The binder covered a stretch of β-sheet and its adjoining loops on a SnoaL-like domain-containing protein from Chloroflexota. This surface offered aliphatic side chains and a tyrosine, bordered by charged residues, and the 93-residue minibinder lay against it with two helices. All structures and binding effects described here were predicted by computer, and none was measured.

Target sequence: MDDQSPEAIVRAFVDHVNGGNLAGIASLLSDDIVFIDASGNVHRRDKSFMAGYLAQFPEYRIHVHGILLSGNGVAIIGQTTGSHVSPQVEANETIVWAAEVRDGLIAEWRIYAESE

Starting binder sequence: MTLKEIQYKYRKLLLKVAKLLLESDDDDDDEQINWIKINVAQAITYFLKAREYIEDEDKDEEEEEEIIEELEELIEILEKNYKILKKIKKKKQ

Structure prediction before any mutation:
């Protein structure tokens, strides 16, 4: 796998999140990063947003069950554990994360969740 | 539809399709499933890019109507692929 491919970048980002590697997370984010949470709240140009979330929920994990690819877009299908959502909801909820990669960095990270 | 209605419908439809795609994960050799994955991935990527247009403060009413029409077409594509995927899953049960 080309380690500069959009898929490789997104998989590395997920590995950093799951490993609590805050420096690794920041290293893969564009300065123009847009985070959009499951409620639709937009957080622009905040490379520390995910680190802040992990500080509140240090056991947060993204479990990848499938990946869809189109150009610079990557969609992850999976589930979470350790999030702000109850474990009962997490166990029965499918999540889609949609990412856009530009110049080897994640420029957008959007969450789609059933509970929202 | 309004952009808000489109985004709501897209979210619900996307999650339904995503669930069915996970259930067909063992069907990687199925040509029809692979085409559905490609179509869904393209729709997701387009909706990501469309957000930049939606948040453009300088867009006029005509530009907004064009964006809405394009997003409605993508929703129709997702609906079509969702229906095909449901038929495939029924036949393989």
């Amino acid at each position: 796998m080309d380690d500069q491919s959009p898929e490789a970048i997104v998989r590395a980002f997920v590995d950093h999140v799951n490993g609590g590697n805050l420096a690794g997370i920041a290293s893969l984010l564009s300065d123009d990063i847009v985070f959009i949470d499951a409620s639709g709240n937009v957080h622009r140009r905040d490379k520390s947003f995910m680190a802040g979330y992990l500080a509140q929920f240090p056991e947060y994990r993204i479990h990848v069950h499938g990946i869809l690819l189109s150009g610079n877009g990557v969609a992850i299908i999976g589930q979470t554990t350790g999030s702000h959502v109850s474990p009962q909801v997490e166990a029965n909820e499918t999540i889609v994360w949609a990412a856009e990669v530009r110049d080897g960095l994640i420029a957008e990270w959007r969450i789609y969740a059933e509970s929202e | 539809m309004t952009l808000k209605e489109i985004q709501y419908k897209y979210r619900k439809l996307l999650l339904k399709v995503a669930k069915l795609l996970l259930e067909s994960d063992d069907d990687d050799d199925d040509e029809q499933i692979n085409w559905i994955k490609i179509n869904v991935a393209q729709a997701i990527t387009y909706f990501l890019k469309a957000r930049e247009y939606i948040e453009d403060e300088d867009k006029d009413e005509e530009e907004e109507e064009e964006i809405i029409e394009e997003l409605e077409e993508l929703i129709e594509i997702l609906e079509k692929n969702y229906k095909i995927l449901k038929k495939i899953k029924k036949k393989k049960q």

Each candidate was built on the current lead, initially the starting binder, and compared with it. Changes always refer to the binder.

Against the starting binder, p.Leu14Ile, p.Lys19Arg and p.Leu21Met together were predicted to leave a far poorer binder. On helix 1, Leu14 had packed against target Val96 and Tyr112, Lys19 had met target Thr94 and Glu114, and Leu21 had rested on target Leu68. Although each replacement was conservative, no reliable complex emerged, and the fault could not be assigned.

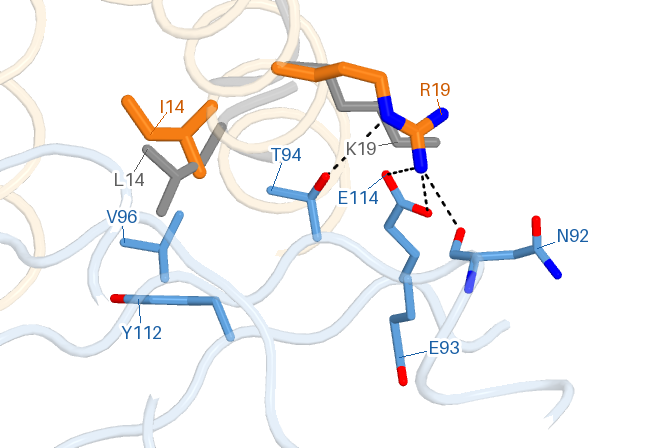
The p.Lys19Arg and p.Leu14Ile changes near target Thr94, Val96, Tyr112 and Glu114, with old side chains gray, new ones orange and target residues blue. Here and below, any dashes link polar atoms that lie close in one sampled model; the discussion ignores those that don't recur across predictions.

With p.Arg11Ala, on helix 1, the predicted hold on the target was looser. Alanine still touched target Tyr112, but could not make arginine's hydrogen bonds to the backbone of target Ala113 and Glu116. The position seemed to benefit from a long hydrogen-bond donor.

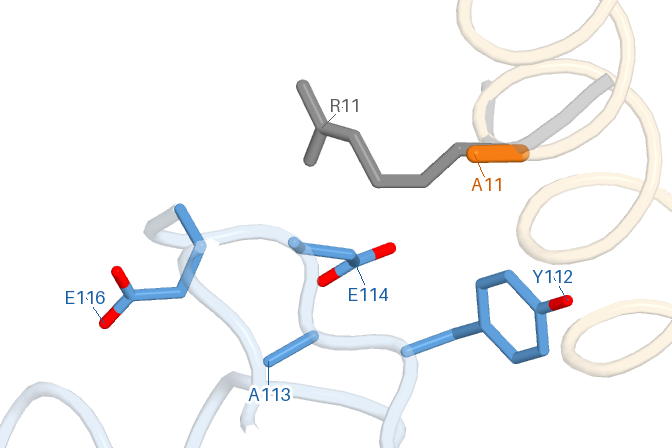
The p.Arg11Ala change near target Tyr112, Ala113 and Glu116.

The candidate carrying p.Ala18Ser, p.Thr45Ala and p.Arg51Val performed worse in the predictions than the current lead. Binder Ser18 stayed on target Ile77, but on helix 2, Ala45 lost the hydrogen bond to target Ser70's backbone. Binder Val51 gave up arginine's salt bridge to target Glu108 and its packing on Val34 and Ile36, plausibly the greater cost, though it was not isolated.

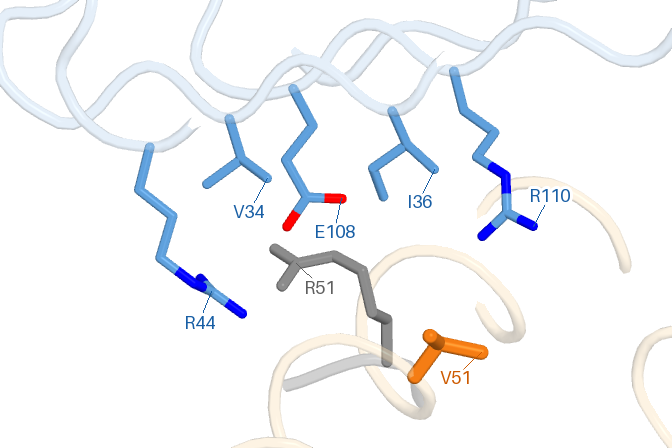
The p.Arg51Val change near target Val34, Ile36 and Glu108.

Combining p.Lys37Arg, p.Ile44Leu and p.Leu48Tyr on helix 2 likely made a much poorer binder. The original residues had lain on target Leu68, Ala75 and the patch around Ala98, respectively. Tyrosine may have been too bulky for that patch, but with no trustworthy pose this remained a guess.

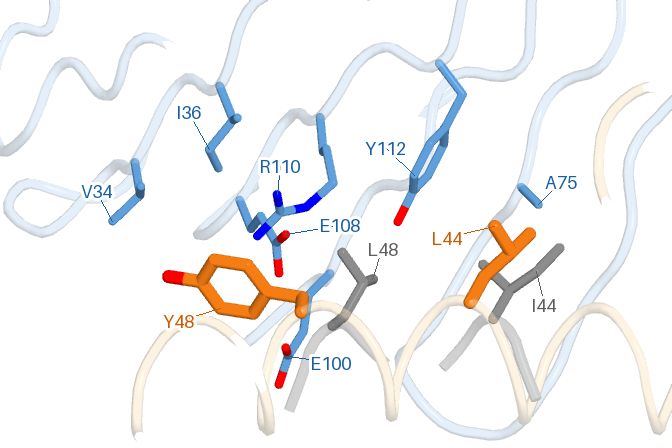
The p.Leu48Tyr and p.Ile44Leu changes near target Ala75, Glu100 and Glu108.

On its own, p.Leu14Lys was predicted to leave a far poorer binder, with no dependable placement. It put a charge where leucine had covered target Val96 and Tyr112, and burying that charge against nonpolar surface was probably too costly.

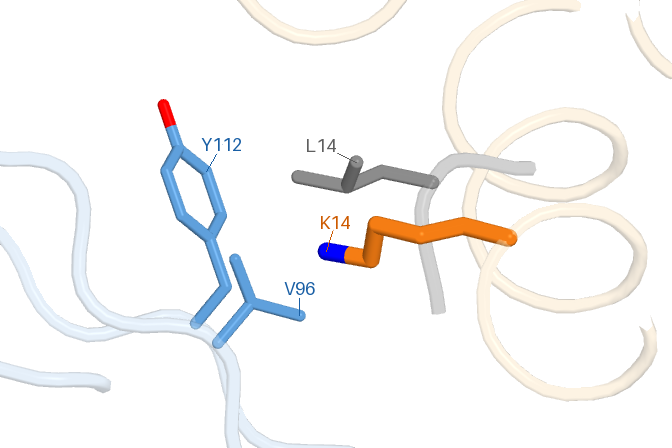
The p.Leu14Lys change near target Val96 and Tyr112.

The next changes were p.Leu14Glu, p.Leu22Val and p.Glu52Ala, and the predicted hold was much looser. Binder Leu22, on helix 1, had packed against target His65 and Ile77, while Glu52, on helix 2, had only grazed target Arg102. The complex could not be placed convincingly, and another charge at binder position 14 was the natural suspect.

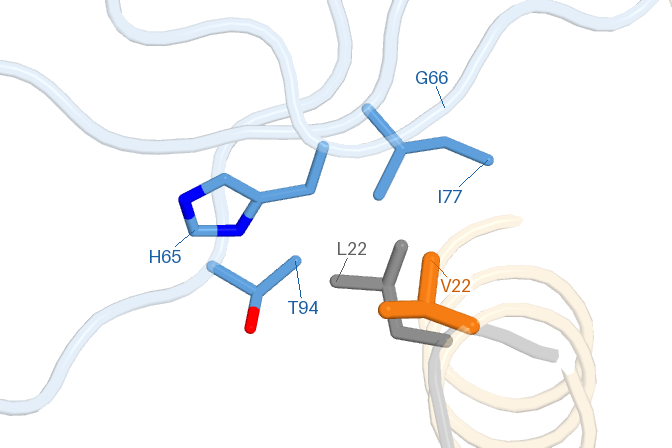
The p.Leu22Val change near target His65 and Ile77.

The p.Leu48Met candidate was predicted to perform better and became the current lead. Methionine covered the same target residues as leucine, Ala98, Ala99, Glu100 and Glu108, while binder Arg51 lost some packing. The contacts did not explain the gain, although a flexible, unbranched chain might have settled more easily onto the sheet.

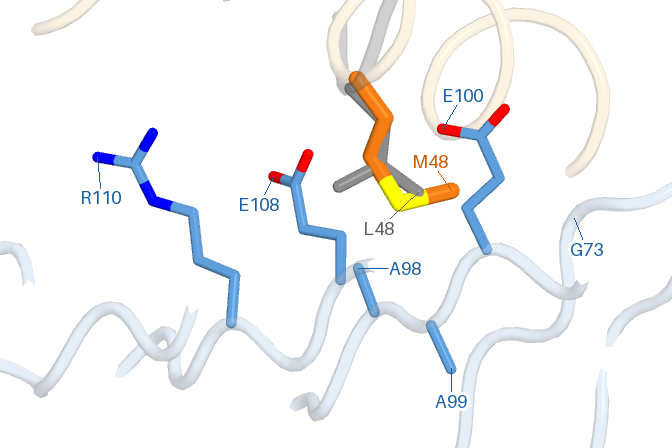
The p.Leu48Met change near target Ala98, Ala99, Glu100 and Glu108.

Introducing p.Tyr10Met, p.Leu14Phe and p.Ala18Phe on helix 1 likely gave a far poorer binder. Binder Tyr10 and Leu14 had leaned on target Tyr112, and Ala18 on target Ile77. No credible pose remained, perhaps because the new rings propped the helix away from the sheet.

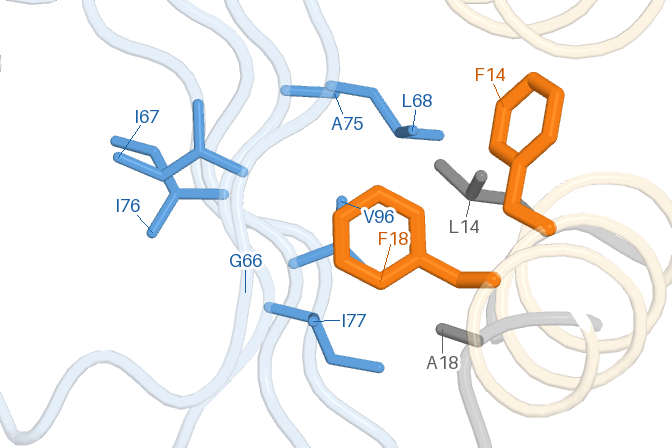
The p.Ala18Phe and p.Leu14Phe changes near target Leu68, Ile77 and Val96.

Against the current lead, p.Leu15Pro, p.Leu21Asn and p.Arg51Gln were predicted to leave a poorer binder. Binder Pro15, a residue ill-suited to a helix, kept target Tyr112, Ala113 and Glu114 but lost Val96. Binder Asn21 scarcely reached target Leu68, and Gln51 traded the salt bridge with target Glu108 for a hydrogen bond to Arg110. Any of these could have contributed.

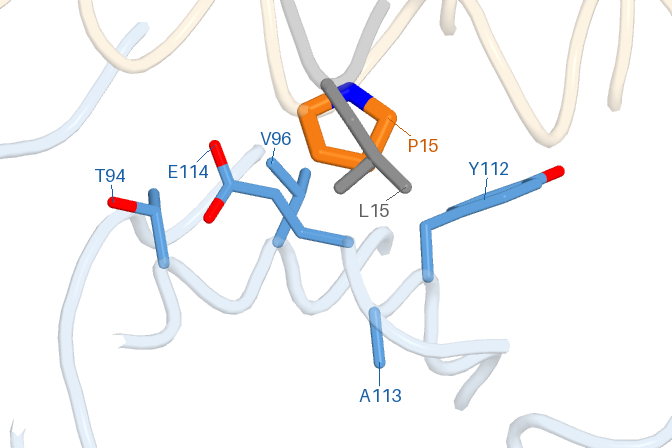
The p.Leu15Pro change near target Val96, Tyr112, Ala113 and Glu114.

With p.Leu15Ala alone, the predicted hold was far looser. Leucine had reached from helix 1 across target Val96, Tyr112, Ala113 and Glu114, and without it no reliable pose formed. Lost packing was the likely cause, though it was unclear why the proline candidate had suffered less.

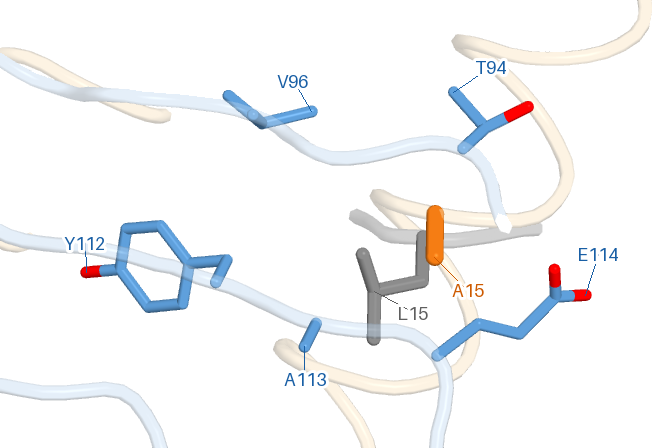
The p.Leu15Ala change near target Val96, Tyr112, Ala113 and Glu114.

The candidate with p.Arg11Leu, p.Leu15Tyr and p.Met48Tyr performed far worse in the predictions. It removed a hydrogen-bond donor beside target Tyr112 and put large rings where aliphatic chains had met target Val96 and Ala98. Without a dependable complex, these effects were inseparable.

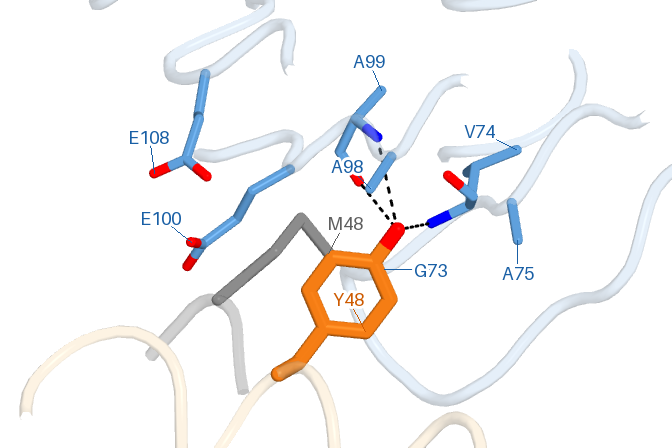
The p.Met48Tyr change near target Ala98, Ala99, Glu100 and Glu108.

Placing p.Gln42Glu on helix 2 likely left the binder on par with the current lead, and it was not kept. Both side chains merely brushed target Ser70, so the added charge presumably stayed in solvent.

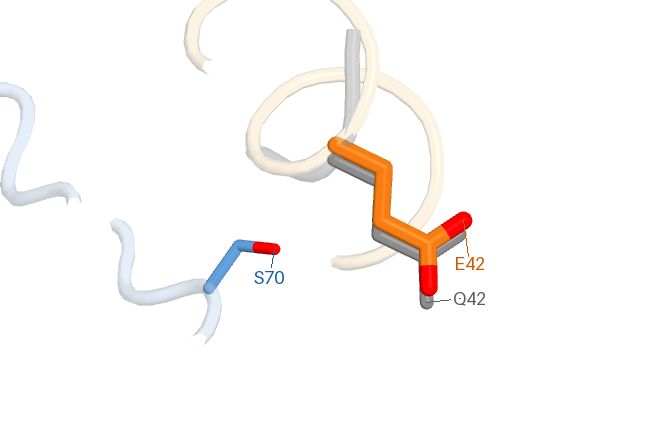
The p.Gln42Glu change near target Ser70.

Together, p.Leu15His, p.Asp25Glu and p.Val40Ala were predicted to leave a much poorer binder, with no convincing pose. Binder Asp25, in a loop, had hardly met target His65, whereas Val40, on helix 2, had packed against target Leu68. Shortening that valine and putting a polar ring at binder position 15 may both have eroded hydrophobic packing.

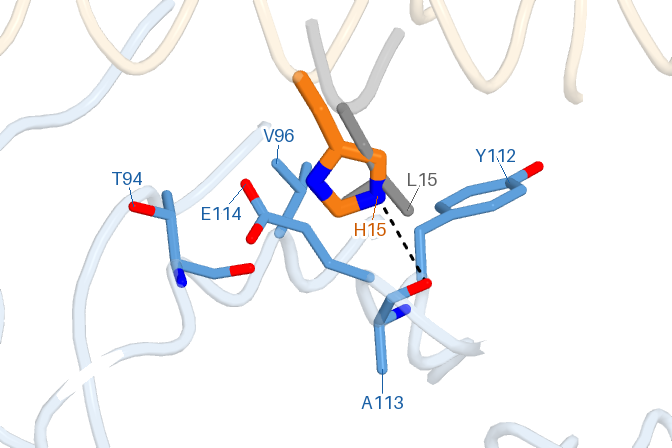
The p.Leu15His change near target Val96, Tyr112 and Glu114.

With p.Ala18Ser, p.Leu22Val and p.Phe47His, the predicted hold was tighter, and all three entered the current lead. Binder Ser18 stayed on target Ile77, and Val22 on target His65 and Ile77. On helix 2, Phe47 had made no consistent contact, but histidine packed against target Tyr112 and hydrogen-bonded to it. Binder Leu15, Ile44 and Thr45 also picked up target Ile95, Val96 and Val74, respectively. Histidine was an appealing explanation, though this candidate could not separate the changes.

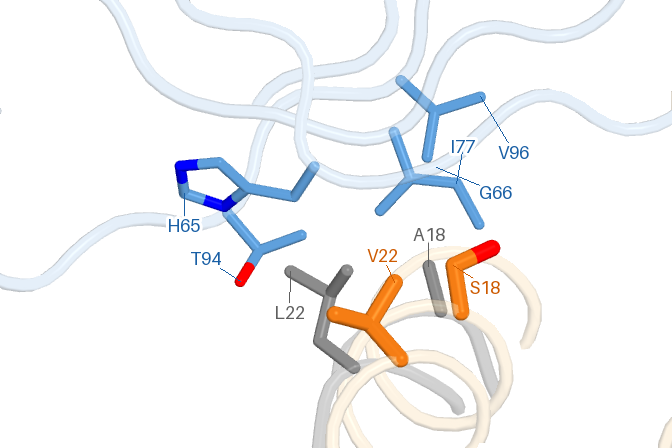
The p.Leu22Val and p.Ala18Ser changes near target His65 and Ile77.

The candidate bearing p.Glu31Lys, p.Glu52Asp and p.Glu55Ser, all on helix 2, was predicted to perform about as well as the current lead, which stayed. Binder position 31 remained clear of the target, Asp52 gained a salt bridge to target Arg110, and Ser55 lost glutamate's contact with target Val42. These peripheral effects were perhaps small or offsetting.

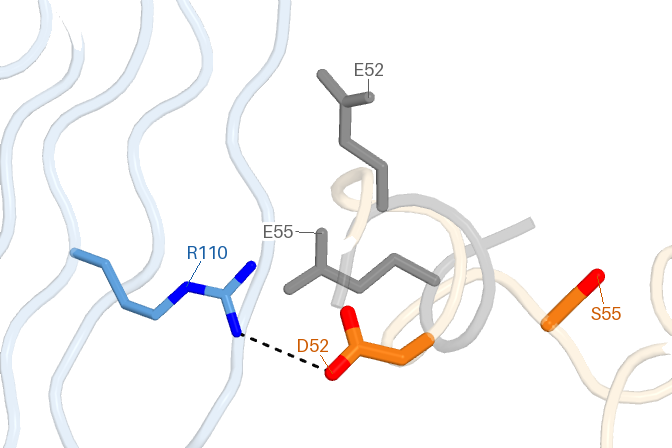
The p.Glu55Ser and p.Glu52Asp changes near target Arg110, with the old binder laid onto the new pose.

The single change p.His47Leu likely made a far poorer binder. Leucine still packed on target Tyr112 and gained a backbone hydrogen bond with target Arg110, but the hydrogen bond to the tyrosine disappeared. Binder Tyr10 also lost that tyrosine, and Lys12 its salt bridge to target Glu114. This suggested that histidine's polar ring helped seat the binder in a way that hydrophobic contact alone could not.

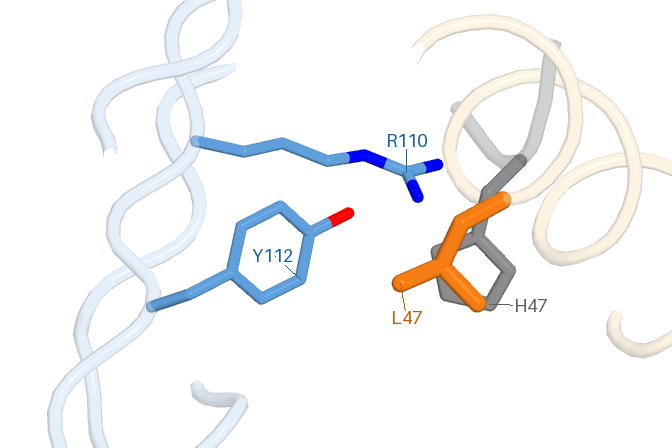
The p.His47Leu change near target Arg110 and Tyr112.

Adding p.Tyr10Phe, p.Arg11Lys and p.Thr45Ala was predicted to leave a better binder, which became the current lead. Binder Phe10 remained on target Tyr112. Binder Lys11 kept arginine's hydrogen bond to the backbone of target Ala113 and added one to that of Ala38, its amine suiting exposed loop carbonyls. Binder Ala45 relinquished target Gly73 and Val74, and helix 1 lost some packing on target Val96 and Glu114. The lysine may have outweighed those losses, but it was not tested alone.

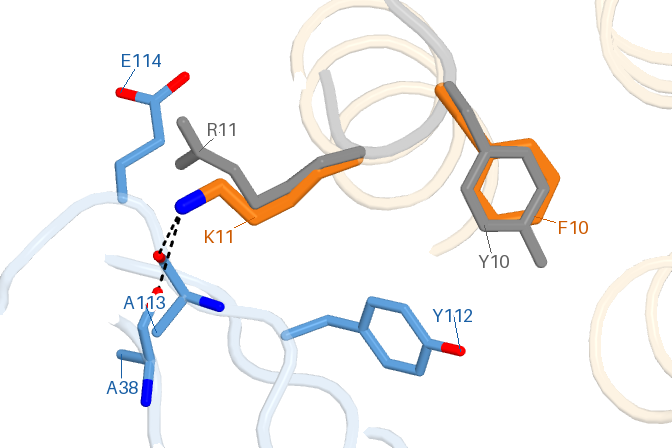
The p.Arg11Lys and p.Tyr10Phe changes near target Ala38, Tyr112 and Ala113.

With p.Gln7Leu, p.Phe10Tyr and p.Leu21Arg on helix 1, the predicted hold was much looser, and no reliable pose was found. Binder Gln7 had only skimmed target Arg110, and Tyr10 had served in earlier leads. Suspicion therefore fell on Arg21, which brought a charge to where leucine had covered target Leu68.

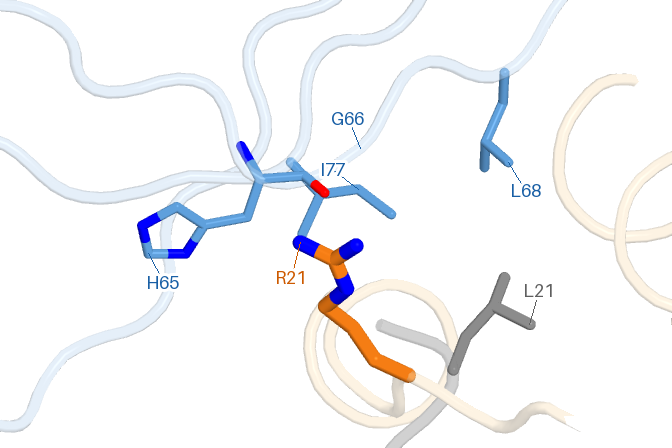
The p.Leu21Arg change near target Leu68 and Ile77, with the candidate laid onto the earlier design's pose.

The best design overall carried p.Tyr10Phe, p.Arg11Lys, p.Ala18Ser, p.Leu22Val, p.Thr45Ala, p.Phe47His and p.Leu48Met. It was predicted to bind far better than the starting binder, with a confidently modelled interface.

Final binder sequence: MTLKEIQYKFKKLLLKVSKLLVESDDDDDDEQINWIKINVAQAIAYHMKAREYIEDEDKDEEEEEEIIEELEELIEILEKNYKILKKIKKKKQ

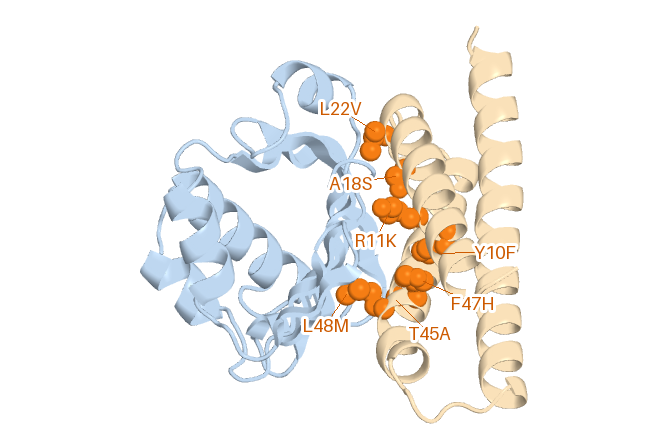
The whole final complex, with the target pale blue, the binder pale orange and side chains that differ from the start as orange spheres.

The predictions favored a binder that gathered around target Tyr112. That meant leucines at binder positions 14 and 15, an aromatic ring at 10, a hydrogen-bonding histidine at 47, and a long donor such as lysine at 11 to reach the target's loop backbone. Across the sheet, they favored methionine over leucine at binder position 48, against target Ala98 and Ala99. On less direct evidence, they favored a small residue at binder position 18 over target Ile77, nonpolar Leu21 and Val40 around target Leu68, and Arg51 paired with target Glu108.

The clearest things to avoid were a charge at binder position 14, truncation at 11 or 15, and leucine in place of His47. Large rings at binder positions 14, 15, 18 and 48 also accompanied poor predictions, though always alongside other changes, while positions 31, 42, 52 and 55 appeared to leave room for variation.